# Antibody Fv mutations at the surface of a DUF493 protein

The target was a DUF493 domain-containing protein from Bacteroidota, possibly a single domain of it. Its site comprised a helical face bearing charged, polar and hydrophobic side chains, and the adjoining loop.

Target sequence: MFMQSPQSPFGNNEKLKFPLSYDLKIIVISGNNHDDNKAMCEQIFVKLNVRFSNWRQKESKKGKYTSYTVHVRIIDEMMMKQLYAELNSIPGIKMAI

Starting antibody Fv: VH: QVQLVQSGGGVVQPGRSLKLSCLASGYNFKVNIINWVKQRPGRGLEWIGRIILIDAEIHYNQDFKDRFTISRDKSKNTLYLQMNSLRPEDTAVYYCARMSGGSARDWGQGTLVTVSS VL: DIQMTQSPSTLSASVGDRVTITCKASENLDYELSWYQQKPGKAPKLLIYGADNLHTGVPSRFSGSGSGTDFTLTISSLQPDDFATYYCGQFFIEPGTFGQGTKVEVK

In silico complex, binder last:
Amino acid sequence: MFMQSPQSPFGNNEKLKFPLSYDLKIIVISGNNHDDNKAMCEQIFVKLNVRFSNWRQKESKKGKYTSYTVHVRIIDEMMMKQLYAELNSIPGIKMAI
Amino acid sequence: QVQLVQSGGGVVQPGRSLKLSCLASGYNFKVNIINWVKQRPGRGLEWIGRIILIDAEIHYNQDFKDRFTISRDKSKNTLYLQMNSLRPEDTAVYYCARMSGGSARDWGQGTLVTVSS
Amino acid sequence: DIQMTQSPSTLSASVGDRVTITCKASENLDYELSWYQQKPGKAPKLLIYGADNLHTGVPSRFSGSGSGTDFTLTISSLQPDDFATYYCGQFFIEPGTFGQGTKVEVK
Repeated sequence: MFMQSPQSPFGNNEKLKFPLSYDLKIIVISGNNHDDNKAMCEQIFVKLNVRFSNWRQKESKKGKYTSYTVHVRIIDEMMMKQLYAELNSIPGIKMAI
Repeated sequence: QVQLVQSGGGVVQPGRSLKLSCLASGYNFKVNIINWVKQRPGRGLEWIGRIILIDAEIHYNQDFKDRFTISRDKSKNTLYLQMNSLRPEDTAVYYCARMSGGSARDWGQGTLVTVSS
Repeated sequence: DIQMTQSPSTLSASVGDRVTITCKASENLDYELSWYQQKPGKAPKLLIYGADNLHTGVPSRFSGSGSGTDFTLTISSLQPDDFATYYCGQFFIEPGTFGQGTKVEVK
């Protein structure tokens, strides 16, 4: 699953207005510990100057996937596109919404 | 599991230089953000800076940037803190620490640096 | 730079006491406040992250609360192993900063 454009992640047709704060969901194939998965994503957040807070996680009912949620503040469309592209490039990430 | 093993400390005279090492082991070295933290005897903790290992970008506390340099050797999974023009107030334990979940989760054991005549 | 002020600086307590330590940040941290325990000659150890999340392996008598600028670490029933110095810290906004510490010592 690719990262979707800013207009797609929220399930509406309205153009996104920035700055935007929302809960980013990151689905990974279970297997790595939570601290390593978060650290990998945080490198991207820090690199792109994306402010982030309030990490949470839960596993799928079958244990195959882990869902992370982290609150992010995105200042413009370029930052959002770069963020989703960089996250999508990480081995083991199934999707980010 | 990430482990951080530190070395390179000692007693040095004012004006000299010292290079501290932090050997990272465990998972992929490139997927971490590593901080350097200073603690003077009987004092609190002071952030020196950090390295974002995916691209080796380095962020410094302004108070340290002119005399301290953070670097790495990818082939040895080792981070360095180069400390120049050392002063008595640089006497401290120096830690490296890995970031995860917005916090300093895994800490090295610390390296004592003593600067005195 | 974000200043972090802990209260009290020193706290005398007995085993079994409820211990409360506060940390006030000079700017809004959302939930991004961590608590660390340090014993003499040892590295700090993470206790609480994201204001109220207990780090793996930390005893459940430790808890954290707060958001924004006001945060609290609570030890519900102090144990002998808990006599130590406690720091709050933040890496939400660079430079990372820590509180000045709170020493919890035997009454």

All structures and binding outcomes here were predictions, with no measured affinities behind them. Residues were numbered sequentially along each chain, not by an antibody scheme.

At the start, the heavy chain lay along the target helix from D35 to V46, and the light chain met target R51 to N54. Each trial was compared with the parent sequence, the best design up to that point.

## The light-chain edge and the target helix

Trial 1 combined light-chain Y49W, in the framework, with light-chain H55K, in CDR-L2. Neither original residue touched the target consistently. The pair ranked higher and was carried forward. Light-chain W49 rested against target W55, while light-chain K55 found no lasting partner. The larger ring may have added aromatic packing, although neither mutation was tested alone.

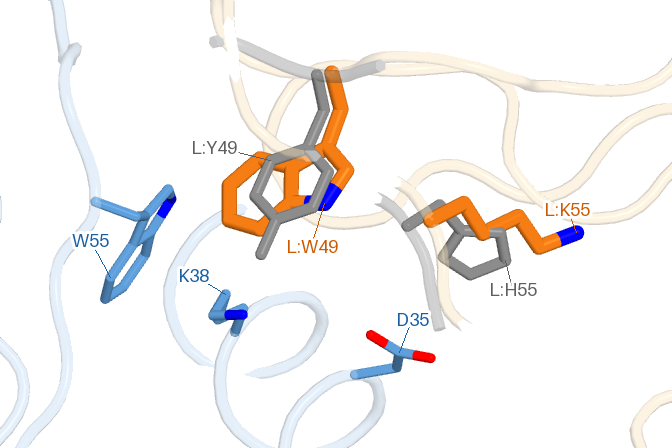
Light-chain Y49W and H55K, with old side chains in gray, new ones in orange, and target D35, K38 and W55 in blue. The close-ups each come from a single predicted structure, whose polar contacts are dashed; the text goes by what most predictions agree on, which may be fewer bonds.

Trial 2 paired heavy-chain V31T in CDR-H1 with heavy-chain S100K in CDR-H3. The valine backbone had hydrogen-bonded to target Q43, and the serine had touched target D35 and bonded to its backbone. The variant was a poorer predicted binder and was dropped. Threonine contacted target M40 and lysine formed a salt bridge with target D35, but the antibody shifted, losing contacts with target E42 and the bridge from heavy-chain R98 to target D36. Those losses may have outweighed the gains.

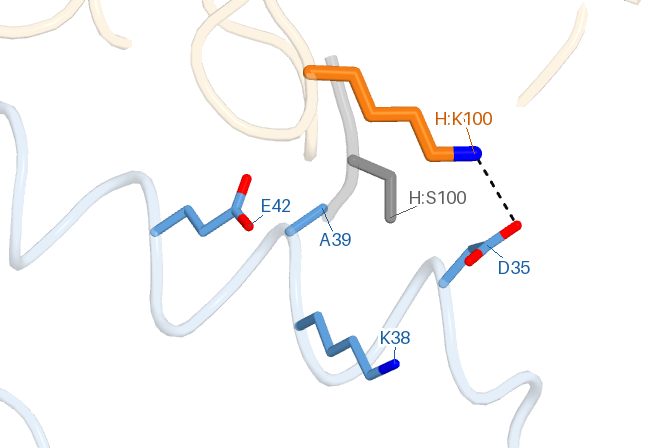
Heavy-chain S100K beside target D35, K38, A39 and E42.

Trial 3 made light-chain Y31I in CDR-L1, where tyrosine had lain against target N54. It scored below the parent sequence. Isoleucine still touched target N54, and heavy-chain D55 gained a salt bridge with target K47, so the contacts did not explain the decline.

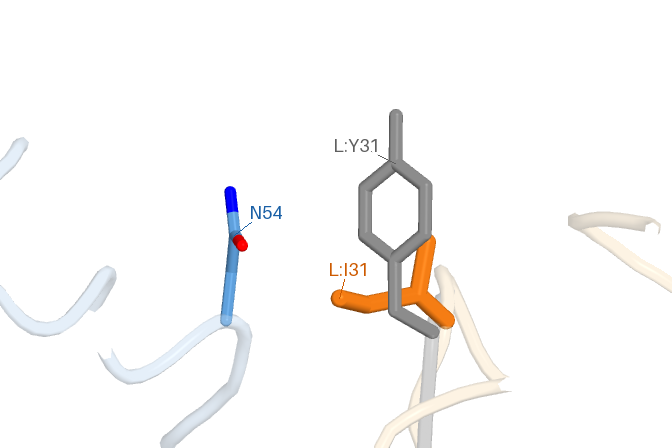
Light-chain Y31I next to target N54.

Trial 4 introduced heavy-chain V31L, replacing the valine whose backbone bonded to target Q43. The mutation was predicted to be helpful and entered the parent sequence. Leucine kept that bond and packed against target D36 and M40. The antibody repositioned, bringing heavy-chain Y27 to target A39 and the D35 backbone, while heavy-chain R98 lost its bridge to target D36. The longer nonpolar side chain probably fitted the helical face more closely.

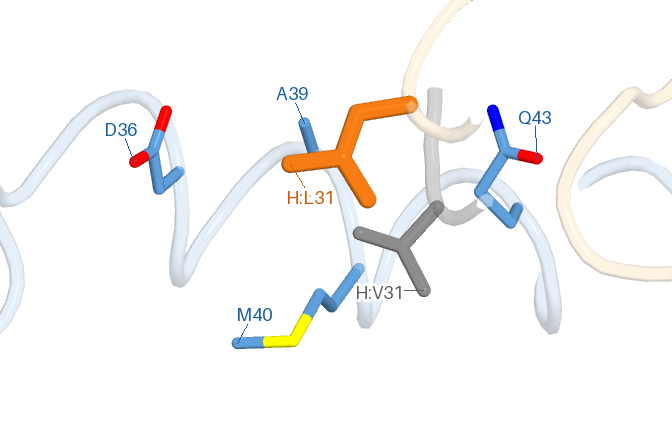
Heavy-chain V31L with target D36, A39, M40 and Q43.

## Heavy-chain loops around target Q43 and K47

Trial 5 tested heavy-chain H59V in CDR-H2, where histidine had leaned on target K47. It ranked far lower. Valine made no persistent contact, the binding orientation changed, and heavy-chain Y27 lost its hydrogen bonds to target D35 and D36. A short, branched side chain may have been unable to reach the lysine and steady this edge.

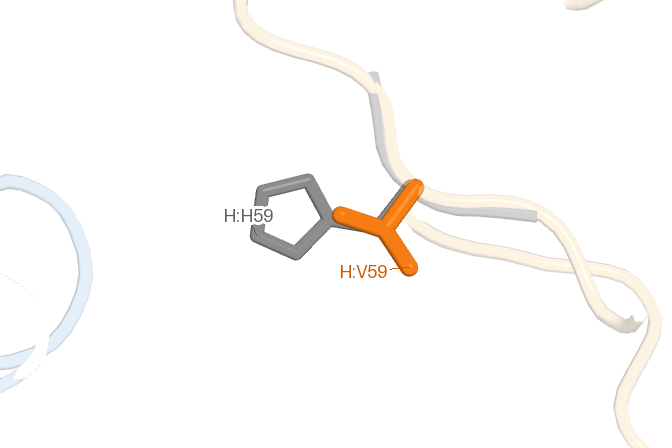
Heavy-chain H59V, with the earlier antibody overlaid on the new pose and no target residue near enough to draw.

Trial 6 made heavy-chain D55W and E57W, also in CDR-H2. The aspartate had formed a salt bridge with target K47, and the glutamate had packed against the same lysine. Together the mutations were computed to be highly unfavorable. The complex could not be modelled reliably, leaving the new contacts unknown. Exchanging acidic groups for bulky rings plausibly removed a useful charge match.

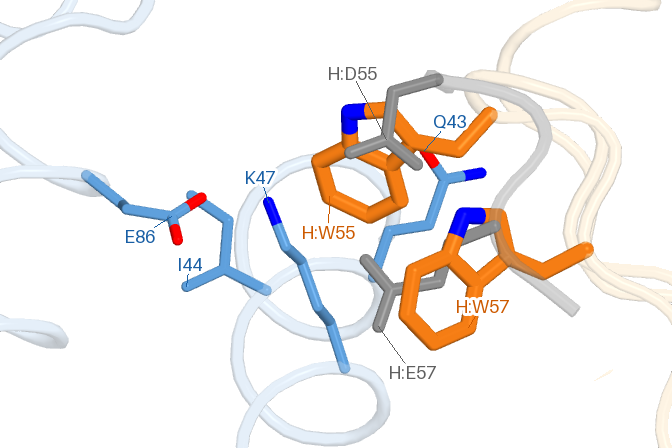
Heavy-chain D55W and E57W with target Q43, I44, K47 and E86.

In trial 7, heavy-chain K30Y replaced a CDR-H1 lysine that only grazed target Q43. The variant was a much poorer predicted binder. Its placement on the target was uncertain, and the lysine's marginal contact did not account for so large an effect.

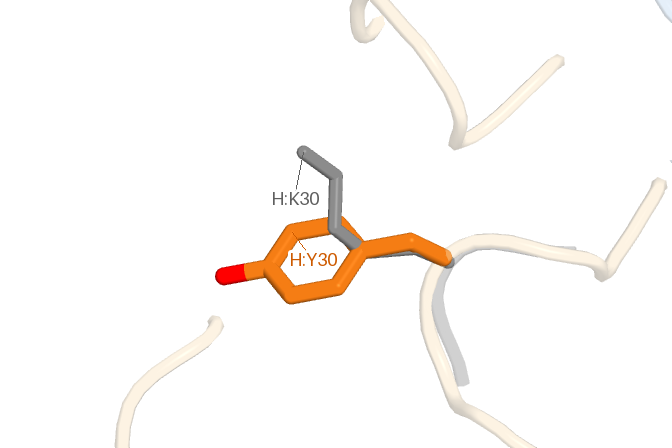
Heavy-chain K30Y, with no target residue within drawing range.

## CDR-L3 and the target loop

Trial 8 tested light-chain F92W, at a phenylalanine that had packed against target R51 and F52. It scored far below the parent sequence. Tryptophan merely brushed target R51, which also lost its hydrogen bond to the light-chain L29 backbone and its salt bridge with light-chain D30. The indole was probably too bulky for this space.

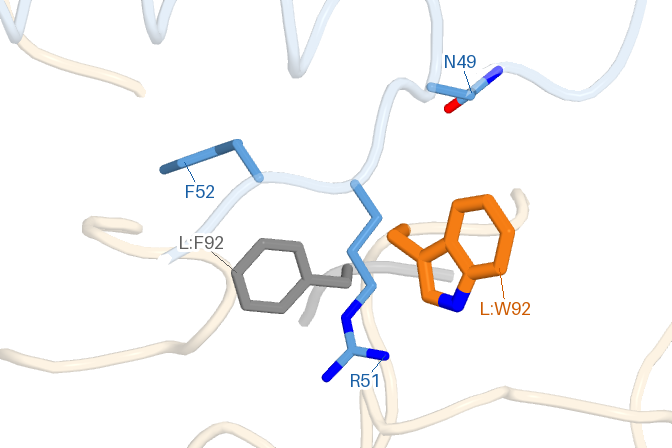
Light-chain F92W near target N49, R51 and F52.

Trial 9 tested light-chain F92Q, replacing the same phenylalanine against target R51 and F52. This mutation was computed to be favorable and was retained. Glutamine preserved the packing on both residues and added a hydrogen bond to the target F52 backbone, although heavy-chain I52 lost contact with target K47 and light-chain L29 lost its bond to target R51. A slender, flexible side chain with a polar tip seemed to suit the exposed loop backbone better than either ring.

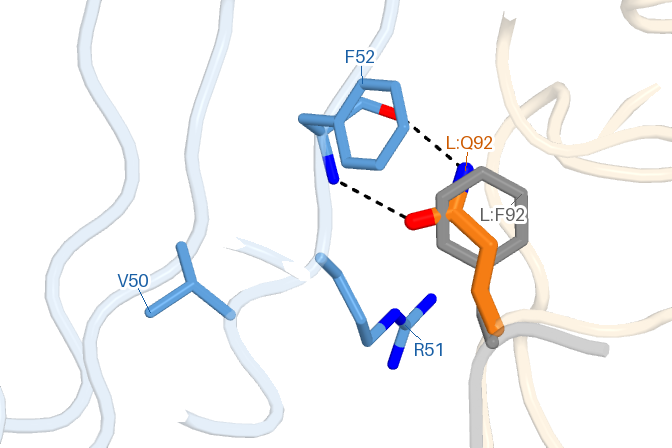
Light-chain F92Q near target V50, R51 and F52.

## Contacts with target Q43 and R51

Trial 10 made heavy-chain L53Y in CDR-H2, where the leucine backbone had bonded to target Q43. It was predicted to be very harmful. That bond survived, but heavy-chain Y27 lost its contacts with target D35, D36 and A39, while heavy-chain R98 and S100 regained theirs with target D36 and D35. The ring may have acted indirectly, changing how neighboring loops met the helix.

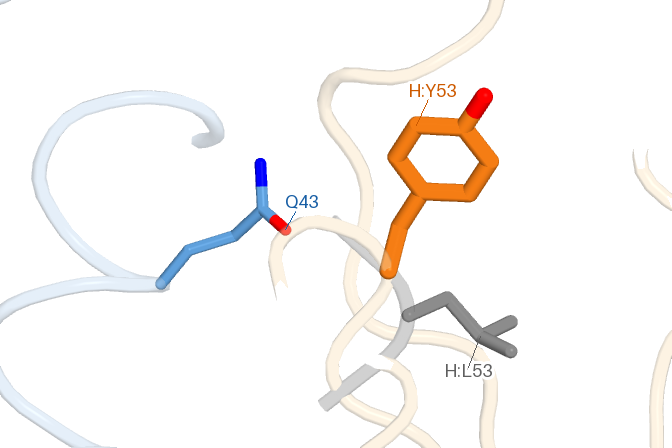
Heavy-chain L53Y alongside target Q43.

Trial 11 introduced light-chain D30S in CDR-L1, at an aspartate that formed a salt bridge with target R51. The mutation was predicted to be harmless but offered no gain, so the parent sequence stood. Serine only skimmed the arginine. The bridge appeared dispensable, perhaps because light-chain E32 could also pair with target R51.

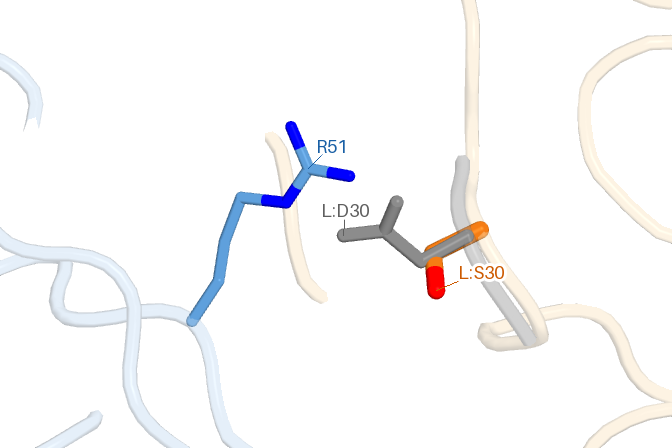
Light-chain D30S beside target R51.

## Heavy-chain loops around target E42 and Q43

Trial 12 combined heavy-chain G101R and G102Y in CDR-H3. The first glycine had bonded through its backbone to target E42, and the second had lightly touched target E42 and F52. The pair ranked far lower. Arginine kept the backbone bond and bridged to target D35 and E42, but sat near the positive charge of target K38. Tyrosine packed against target F52 and bonded to the target V50 and F52 backbones. Meanwhile, heavy-chain Y27 lost contacts with target D35 and A39, and heavy-chain L31 lost its bond to target Q43. Repulsion and disturbance of CDR-H1 may have cost more than the new contacts returned.

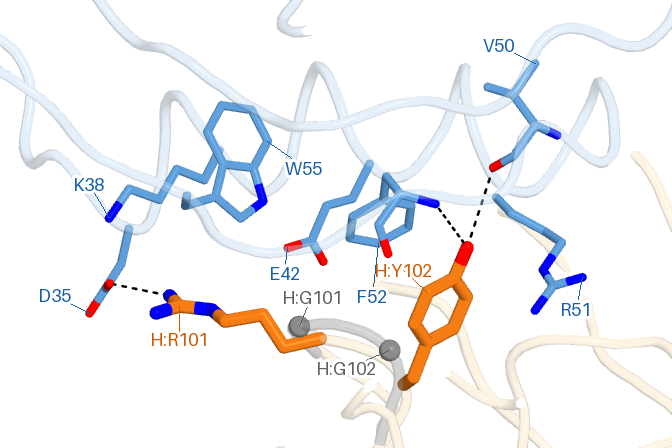
Heavy-chain G101R and G102Y among target D35, K38, E42, V50 and F52.

Trial 13 paired heavy-chain L31A with heavy-chain G101N. Leucine had covered target D36 and M40 and bonded to target Q43, while glycine had bonded to target E42. The variant scored below the parent sequence. Asparagine kept the backbone bond and added a hydrogen bond to target K38, but alanine scarcely reached the helix, and heavy-chain Y27 lost its contacts there. Reduced packing was a plausible contributor, though its share was not isolated.

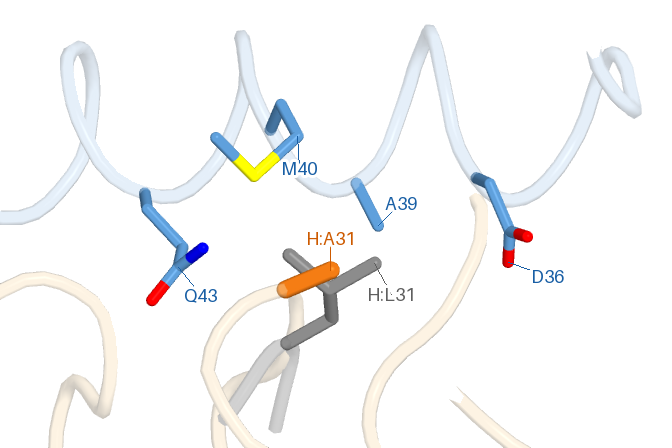
Heavy-chain L31A with target D36, A39, M40 and Q43.

Trial 14 made heavy-chain G101N alone, at the glycine bonded to target E42. It was computed to be unfavorable, so this mutation could have contributed to the preceding result. The backbone bond persisted, light-chain Q92 lost its packing on target R51, and heavy-chain I52 gained contact with target K47. These changes gave no clear cause, but every variant replacing this glycine fared worse, suggesting that the loop needed its small size or flexibility.

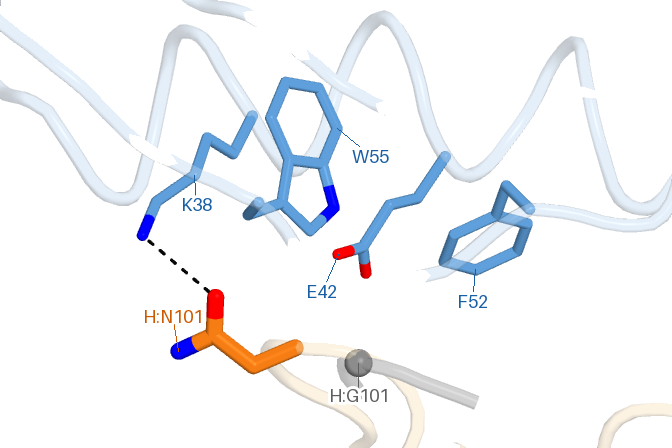
Heavy-chain G101N near target K38, E42, F52 and W55.

Trial 15 tested heavy-chain I54F in CDR-H2, where isoleucine had both packed against target Q43 and bonded to it through the backbone. The variant ranked about level with the parent sequence and was not adopted. Phenylalanine kept both interactions, suggesting that either hydrophobic side chain could serve. Elsewhere, light-chain L29 regained its bond to target R51, while heavy-chain D55 approached the like-charged target E86.

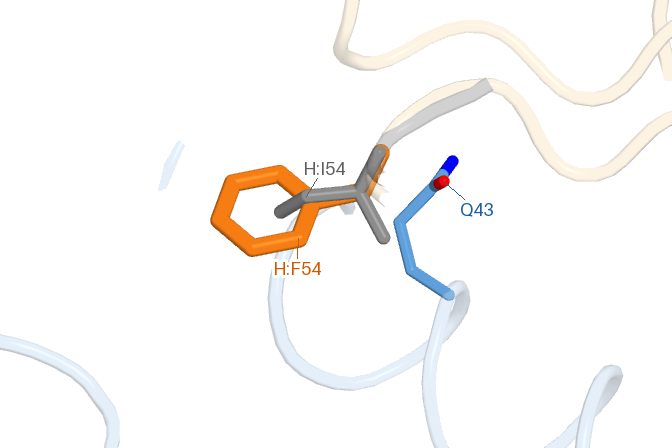
Heavy-chain I54F next to target Q43.

## The whole interface

The best design carried heavy-chain V31L and light-chain Y49W, H55K and F92Q. It was a far better predicted binder than the starting Fv, with a confidently modelled interface, although the contact between light-chain W49 and target W55 was no longer evident.

Final sequence: VH: QVQLVQSGGGVVQPGRSLKLSCLASGYNFKLNIINWVKQRPGRGLEWIGRIILIDAEIHYNQDFKDRFTISRDKSKNTLYLQMNSLRPEDTAVYYCARMSGGSARDWGQGTLVTVSS VL: DIQMTQSPSTLSASVGDRVTITCKASENLDYELSWYQQKPGKAPKLLIWGADNLKTGVPSRFSGSGSGTDFTLTISSLQPDDFATYYCGQFQIEPGTFGQGTKVEVK

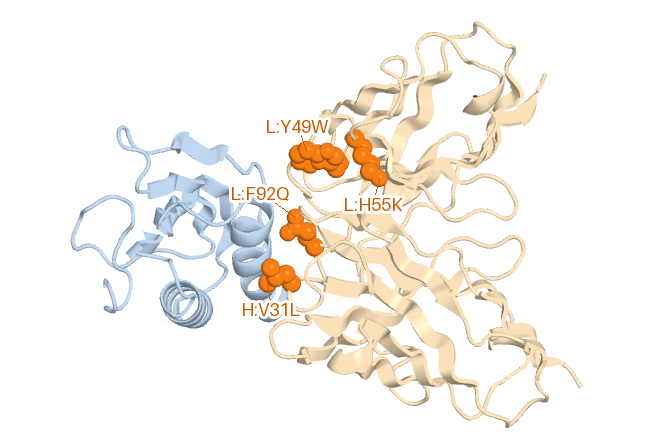
The final complex, with the target in pale blue, the antibody in pale orange and side chains differing from the start as orange spheres.

On the helix, the predictions favored backbone hydrogen bonds from heavy-chain positions 31, 32, 53 and 54 to target Q43, with nonpolar packing from heavy-chain I33 and I52 over target Q43 and V46. They preferred leucine at heavy-chain 31 against target D36 and M40, supported by heavy-chain Y27, and glycine at heavy-chain 101 beside target E42. Around target K47, they favored retaining heavy-chain H59 and the acidic pair D55 and E57. Heavy-chain 54 accepted isoleucine or phenylalanine.

At the target loop, they favored glutamine at light-chain 92, combining packing with a bond to the target F52 backbone, while the charge at light-chain 30 was optional. They disfavored tryptophan at light-chain 92, isoleucine at light-chain 31, tyrosine at heavy-chain 30 or 53, and a bulky pair at heavy-chain 101 and 102, even though that pair made new contacts of its own.